Shaping a nanobody against RNA polymerase subunit sigma-24

A surface that mixes oily side chains with charged ones poses a double problem: a binder must cover the nonpolar parts while finding partners for the polar groups it takes out of water. The site considered here, on RNA polymerase subunit sigma-24 from Coriobacteriia, is such a surface, with leucine, valine and aromatic residues lying among glutamates and arginines.

The target sequence is: MTDKSIKRIEKFMRHAMAAHGGSVYLVALAQTRSEADAQDVAQDVFCRLLTDGTAFTSDEHLRAWLLRVTVNRCRELWRAPWRHRVENVDELAQLPAPDAPVEDAALEELRADPVWQALRSLPEKLRVVALLHYVEEYTTEEIARIVGSPPATVRTRLHRARKLMRETLESPASPAEEENYGQAHA

The starting nanobody (VHH) is: EVQLVESGGGVVQPGGSLRLSCAASGFTIRGASLYWYRQAAGIERELIASIYLFGRTDYVDSVKGRFTISRDNSENTMYLQMNSLRAEDTGLYYCAARDLFSFSPLDGRPDYWGQGTLVTVSS

Predicted structure:
Amino acid sequence: MTDKSIKRIEKFMRHAMAAHGGSVYLVALAQTRSEADAQDVAQDVFCRLLTDGTAFTSDEHLRAWLLRVTVNRCRELWRAPWRHRVENVDELAQLPAPDAPVEDAALEELRADPVWQALRSLPEKLRVVALLHYVEEYTTEEIARIVGSPPATVRTRLHRARKLMRETLESPASPAEEENYGQAHA
Amino acid sequence: EVQLVESGGGVVQPGGSLRLSCAASGFTIRGASLYWYRQAAGIERELIASIYLFGRTDYVDSVKGRFTISRDNSENTMYLQMNSLRAEDTGLYYCAARDLFSFSPLDGRPDYWGQGTLVTVSS
Repeated sequence: MTDKSIKRIEKFMRHAMAAHGGSVYLVALAQTRSEADAQDVAQDVFCRLLTDGTAFTSDEHLRAWLLRVTVNRCRELWRAPWRHRVENVDELAQLPAPDAPVEDAALEELRADPVWQALRSLPEKLRVVALLHYVEEYTTEEIARIVGSPPATVRTRLHRARKLMRETLESPASPAEEENYGQAHA
Repeated sequence: EVQLVESGGGVVQPGGSLRLSCAASGFTIRGASLYWYRQAAGIERELIASIYLFGRTDYVDSVKGRFTISRDNSENTMYLQMNSLRAEDTGLYYCAARDLFSFSPLDGRPDYWGQGTLVTVSS
């Protein structure tokens, strides 16, 4: 009886990590500036899930909950000056999570991906809405609820994010920075 | 001109396999989320598989474990590998894309659609 309850919780947590761990880590990685911080956030999110009493009605409900908690944890790191001032160095992230990204090769390709680099170069408030919209496929209304902003603000930020990312991706050397500015305008 | 062109449809026996291709032109798929939709006779078009900008995939329950969506950004092409096909998989299959560089509505609907390729699973 007690052993079956422990096995059921373990199975639920393994499912949550296997199904959604990649999304949680991806959002954390985009929103923090180091893999160590991203691992810490991902671990905190799943620790919260383990102790939370929410009765999830669907896998999408679980996913949305996980991503909202992830966004909020990243905001806490951003708003906490002592955490924000901690230098993100090559600290070892010993996350014993069950390998949230199962494809290490896919993660390596992500780091080199110019779309990913463009996304990460966005200012924080633009980055979070672009991430939720283009990567996690949330609507502007859903993003508004997740981030706590009016839908019109989300739309404006998505417009600006798209413009900046387009400029980054259409200018291979330097999307908004060019030696040609002076020469082309002189 | 933006175009999505599906190919690989055909007639197959139940339990068989097909691989659909969707070749894109007029835009690069690297900056797009890509989708496969299916439309059976008399039914509304249904999203069955998605692959997002960074490789995450989603499937409707009826095709999970049997269908695999994939993308090849260097060939500007998306694929749908369909295994263990069933009679209820018969329909017109559309590829679709939502392009980051398009200023279309931000409601999550695809910007571009293919014309469809017919898959018939005879039973």

All structures here are computed, and every verdict on binding comes from a prediction, not a measurement. Residues are numbered sequentially along each chain, without an antibody numbering scheme. Each trial is compared with the current lead, initially the starting design.

The first trial puts leucine in place of Phe101, in the binder's CDR3 loop. The phenylalanine rests against target Arg166 and Leu169, and its backbone hydrogen bonds to Arg166. The variant is predicted to be a better binder than the starting design and becomes the current lead. Leucine keeps both packing partners, though not the hydrogen bond, which suggests that a ring is unnecessary here. The contacts do not explain the gain itself.

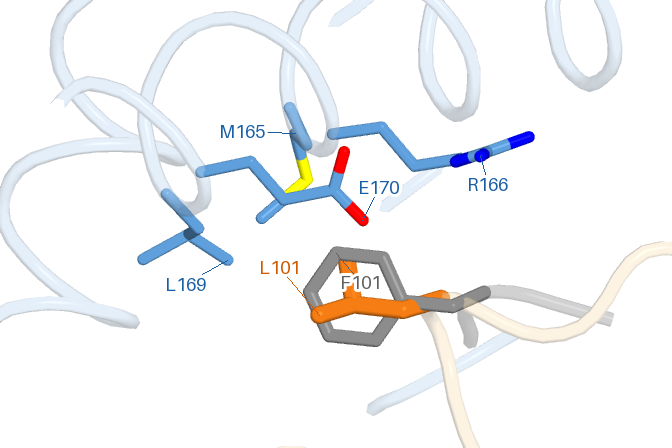
Leucine (orange) in place of binder Phe101 (gray), with target residues including Arg166 and Leu169 in blue. Each close-up shows one of several predicted models, with close polar atoms joined by dashes; a bond that most other predictions lack is treated as absent in the text.

The second trial puts serine in place of Arg30, a CDR1 residue lying against target Pro114 and Val115. Affinity is estimated to be lower than that of the current lead, so arginine stays. Serine only grazes Val115 and is probably too short to cover this nonpolar patch. A new contact between binder Leu53 and target Val135 does not make up the difference.

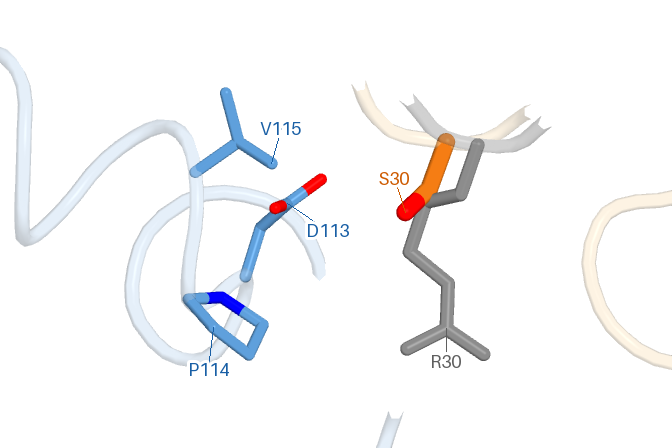
Serine in place of binder Arg30, with target Asp113, Pro114 and Val115.

Next comes tyrosine in place of Arg56, in CDR2. Although close to the like charge of target Arg63, this arginine forms a salt bridge with Glu136 and hydrogen bonds to the backbone of Val135 and Glu136. The change is predicted to reduce affinity greatly and is set aside. The variant cannot be placed reliably on the target, perhaps because neutral tyrosine cannot reproduce that polar network.

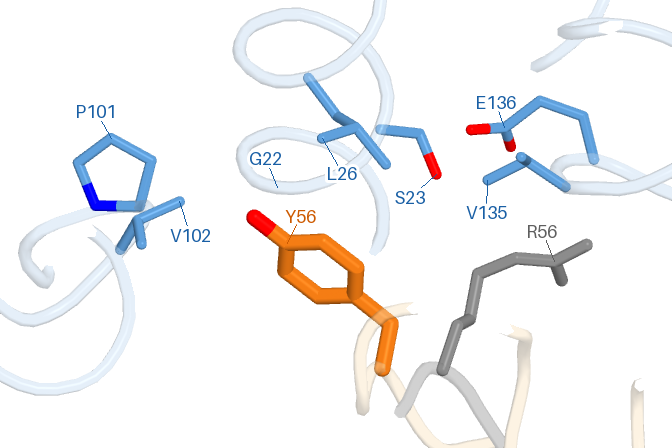
Tyrosine in place of binder Arg56, with target Ser23, Leu26, Val135 and Glu136.

The fourth trial combines proline in place of Phe103 with serine in place of Leu106, both in CDR3. The phenylalanine touches target Arg166, and the leucine touches Leu158 and Arg162. The prediction is an improvement, and both changes enter the current lead. Proline hardly reaches Arg166 and serine has no lasting partner, but other contacts shift. Binder Pro105 meets target Arg162, binder Leu53 meets Val135, and binder Asp107 hydrogen bonds to Thr140, while binder Ser104 loses its backbone bond to Arg162. The loop may settle more favorably, though neither change can be credited alone.

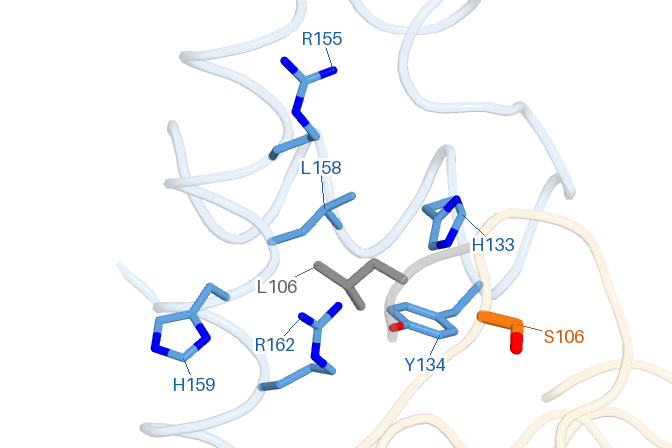
Serine in place of binder Leu106, with target Arg155, Leu158 and Arg162.

The fifth trial puts arginine in place of Pro105, which now rests on target Arg162. This variant is expected to be a far poorer binder than the current lead and is dropped. The new arginine finds no stable contact, and the losses elsewhere include hydrogen bonds from binder Arg98 to the target's His133 backbone and from binder Asp107 to Thr140. A positive charge beside Arg162 is plausibly repelled, disturbing the loop.

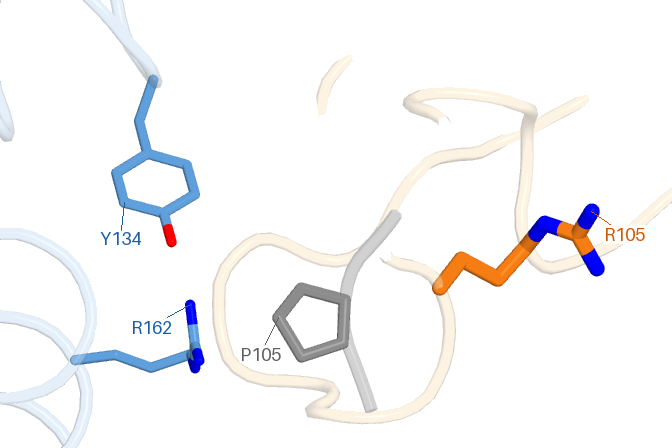
Arginine in place of binder Pro105, with target Tyr134 and Arg162.

Further along CDR3, the sixth trial puts leucine in place of Gly108, which only brushes target His133. Affinity is estimated to be higher than that of the current lead, and the change is kept. Leucine fits against target His133, Glu137, Tyr138 and Thr139, while binder Asp107 trades its hydrogen bond to Thr140 for contact with Thr139. The added side chain probably fills space that glycine leaves empty.

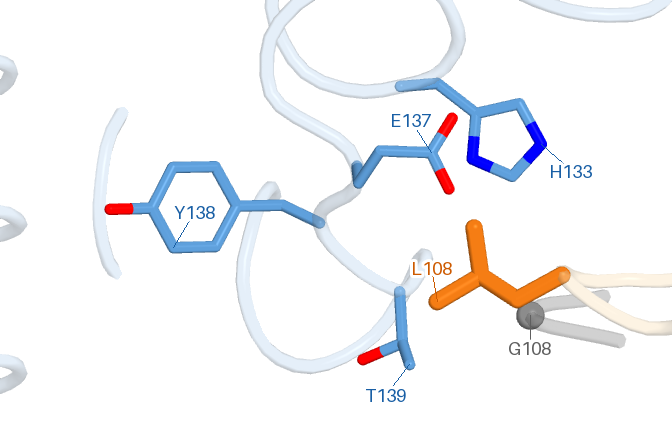
Leucine in place of binder Gly108, with target His133, Glu137, Tyr138 and Thr139.

The seventh trial pairs proline in place of Arg56 with glycine in place of Arg98. Arg56 makes the salt bridge to target Glu136. Arg98, in CDR3, makes one to Glu137, hydrogen bonds to His133 and lies against Tyr134. Together the changes are predicted to reduce affinity sharply, and neither is kept. No dependable model of the complex emerges. Removing the partners of both glutamates is a likely cause, although backbone effects of proline and glycine may contribute.

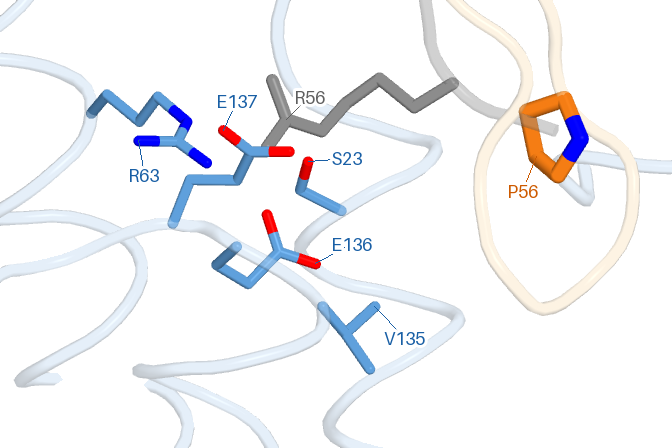
Proline in place of binder Arg56, with target Arg63, Val135 and Glu136.

The eighth trial puts serine in place of Phe54 and glutamine in place of Arg56, the partner of target Glu136. Phe54, also in CDR2, sits among target Leu110, Asp113, Val115, Trp116, Leu119 and Val135. The prediction is a steep decline from the current lead, which stands. Again the binding orientation is uncertain. Serine presumably leaves a largely hydrophobic pocket unfilled and glutamine cannot form a salt bridge, but their shares of the loss cannot be separated.

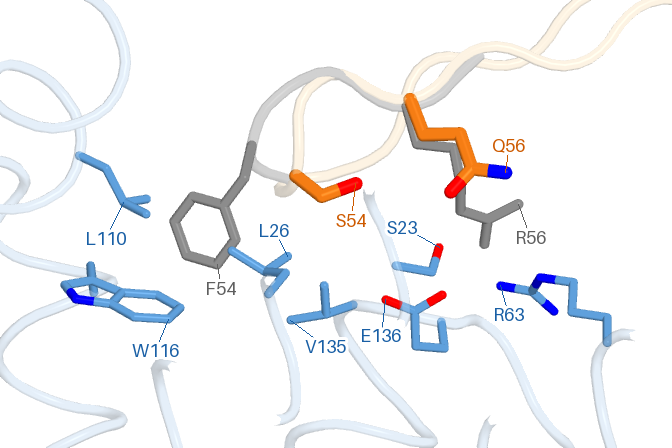
Serine in place of binder Phe54 and glutamine in place of Arg56, laid onto the earlier design's pose, with target Leu110, Trp116, Val135 and Glu136.

The ninth trial makes a single change, isoleucine in place of Arg98, the residue engaging target His133, Tyr134 and Glu137. The variant is predicted to be a far poorer binder and is not carried forward. Isoleucine holds no steady contact, binder Ser33 loses its hydrogen bond to Glu137, and binder Leu53 parts from Val135. Arginine's reach and charge thus appear to support neighboring contacts as well as its own.

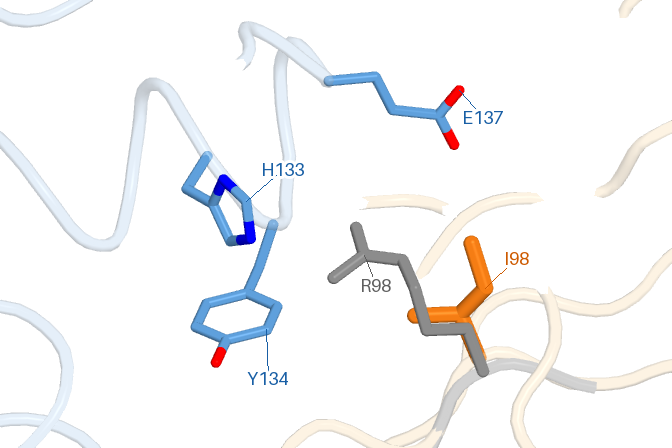
Isoleucine in place of binder Arg98, with target His133, Tyr134 and Glu137.

The tenth trial puts glutamate in place of Asp107, which touches target Thr139, and glycine in place of Leu108, which covers His133 and the loop from Glu137 to Thr139. Estimated affinity is lower than that of the current lead, so both are set aside. Glutamate only skims His133 and Thr140, and glycine keeps none of leucine's packing. That loss agrees with the sixth trial, though glutamate may carry its own cost.

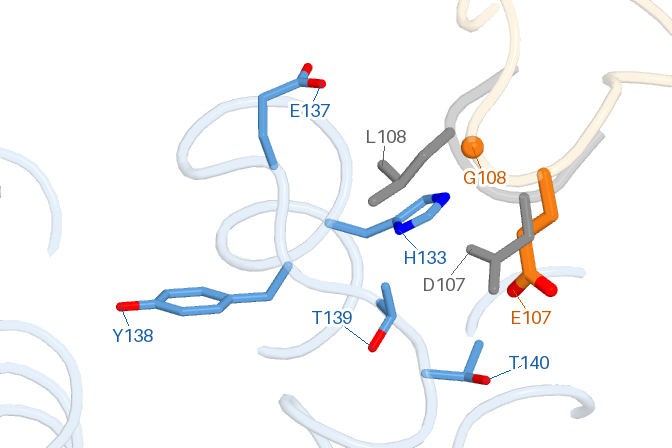
Glutamate in place of binder Asp107 and glycine in place of Leu108, with target His133 and Glu137 through Thr140.

The eleventh trial brings serine in place of Gly31 and tryptophan in place of Pro105. The glycine, in CDR1, lightly touches target Val115, and the proline lies on Arg162. The pair is predicted to enhance affinity and joins the current lead. Serine remains marginal, whereas tryptophan spreads across His133, Leu158 and Arg162. Hydrogen bonds return from the binder's Ser104 backbone to Arg162 and from its Asp107 to Thr140. A broad, uncharged ring plausibly suits this spot where arginine does not, but no variant separates its effect from that of serine.

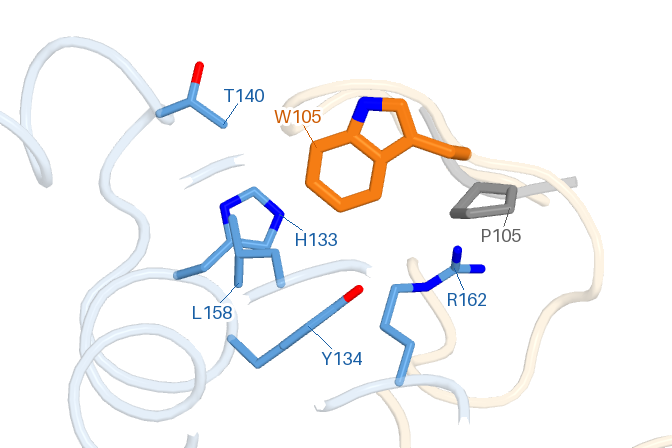
Tryptophan in place of binder Pro105, with target His133, Leu158 and Arg162.

The twelfth trial puts arginine in place of Leu101, which contacts target Arg166 and Leu169. Predicted affinity shows no real departure from the current lead, and leucine stays. The modelled binder sits differently, however, with arginine forming a salt bridge to target Glu109 and touching Asp113. The new contacts may roughly repay the loss of the old ones.

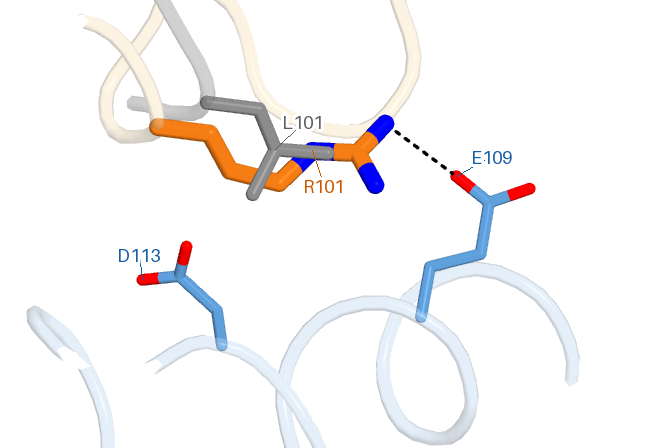
Arginine in place of binder Leu101, with the old binder laid onto the new pose beside target Glu109 and Asp113.

The thirteenth trial puts leucine in place of Tyr52, a CDR2 residue resting against target Glu137. The variant is expected to bind on par with the current lead, which is retained. Leucine touches the same glutamate, so the ring and hydroxyl seem dispensable. Nearby shifts may cancel out: binder Tyr35 adds packing against Glu137, binder Asp58 brings a like charge near it, and binder Arg56 exchanges a hydrogen bond to target Val135 for one to Ser23.

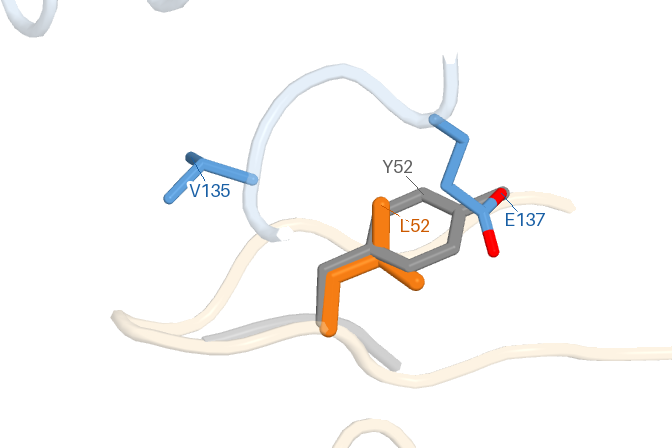
Leucine in place of binder Tyr52, with target Val135 and Glu137.

The fourteenth trial combines lysine in place of Tyr35 with valine in place of Leu53. The CDR1 tyrosine hydrogen bonds to target Glu137, and the CDR2 leucine lies on Tyr134 and Val135. Affinity is estimated to fall below that of the current lead, and neither change is kept. Lysine forms a salt bridge with Glu137, while valine touches Val115 instead of leucine's partners. Lost packing or the cost of taking lysine out of water could outweigh the new ion pair.

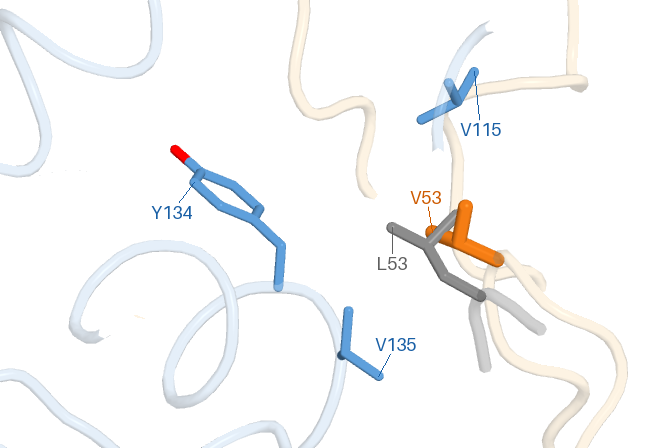
Valine in place of binder Leu53, with target Val115, Tyr134 and Val135.

The fifteenth trial puts alanine in place of Arg98 and threonine in place of Leu108, two residues whose contacts both include target His133 and Glu137. The combination is predicted to reduce affinity greatly and is dropped. Neither new residue stays in touch with the target, and binder Asp107 loses its packing on Thr139 and its bond to the Thr140 backbone. Both side chains are probably too short, and alanine also lacks the charge to pair with Glu137.

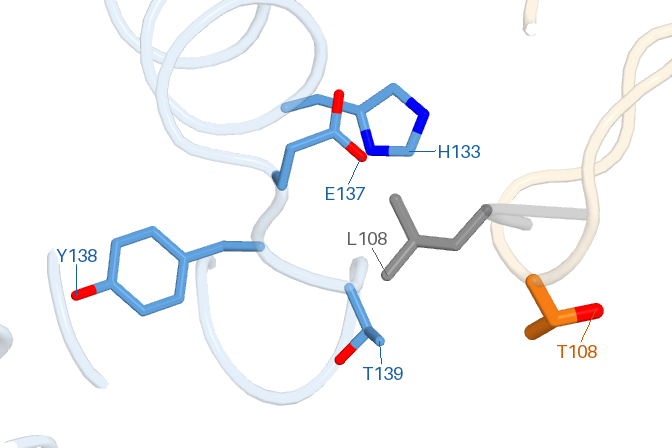
Threonine in place of binder Leu108, with target His133, Glu137, Tyr138 and Thr139.

The best design overall is therefore the lead from the eleventh trial, carrying Ser31, Leu101, Pro103, Trp105, Ser106 and Leu108. It is predicted to bind far better than the starting design, and its interface is modelled with confidence.

Its sequence is: EVQLVESGGGVVQPGGSLRLSCAASGFTIRSASLYWYRQAAGIERELIASIYLFGRTDYVDSVKGRFTISRDNSENTMYLQMNSLRAEDTGLYYCAARDLLSPSWSDLRPDYWGQGTLVTVSS

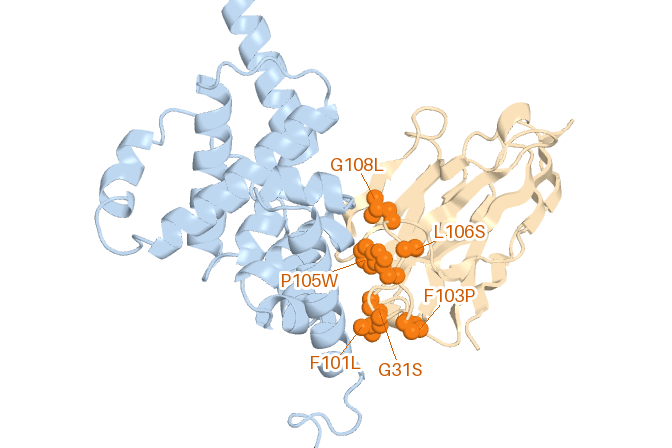
The final complex, with the target in pale blue, the binder in pale orange and the side chains that differ from the start as orange spheres.

Against this target, the predictions favor a charged core surrounded by close packing. Arginines at binder positions 56 and 98 pair with target Glu136 and Glu137 and hydrogen bond to the nearby backbone, and every variant lacking either fares far worse. Binder Ser33 and Tyr35 supply further hydrogen bonds to Glu137.

Around that core, the favored binder has a long side chain at position 30 over target Pro114 and Val115, hydrophobic Leu53 and Phe54 around target Val135, and leucine at 108 against the target's loop. It also carries tryptophan at 105 beside target Arg162, although the evidence for this residue, as for positions 35, 53 and 54, comes from paired changes. Positions 52 and 101 allow more freedom, with leucine acceptable at the first and preferred to phenylalanine at the second. The predictions argue against removing either core arginine, shrinking the side chains at 30 or 108, placing a positive charge at 105, or assuming that an extra salt bridge will outweigh lost packing.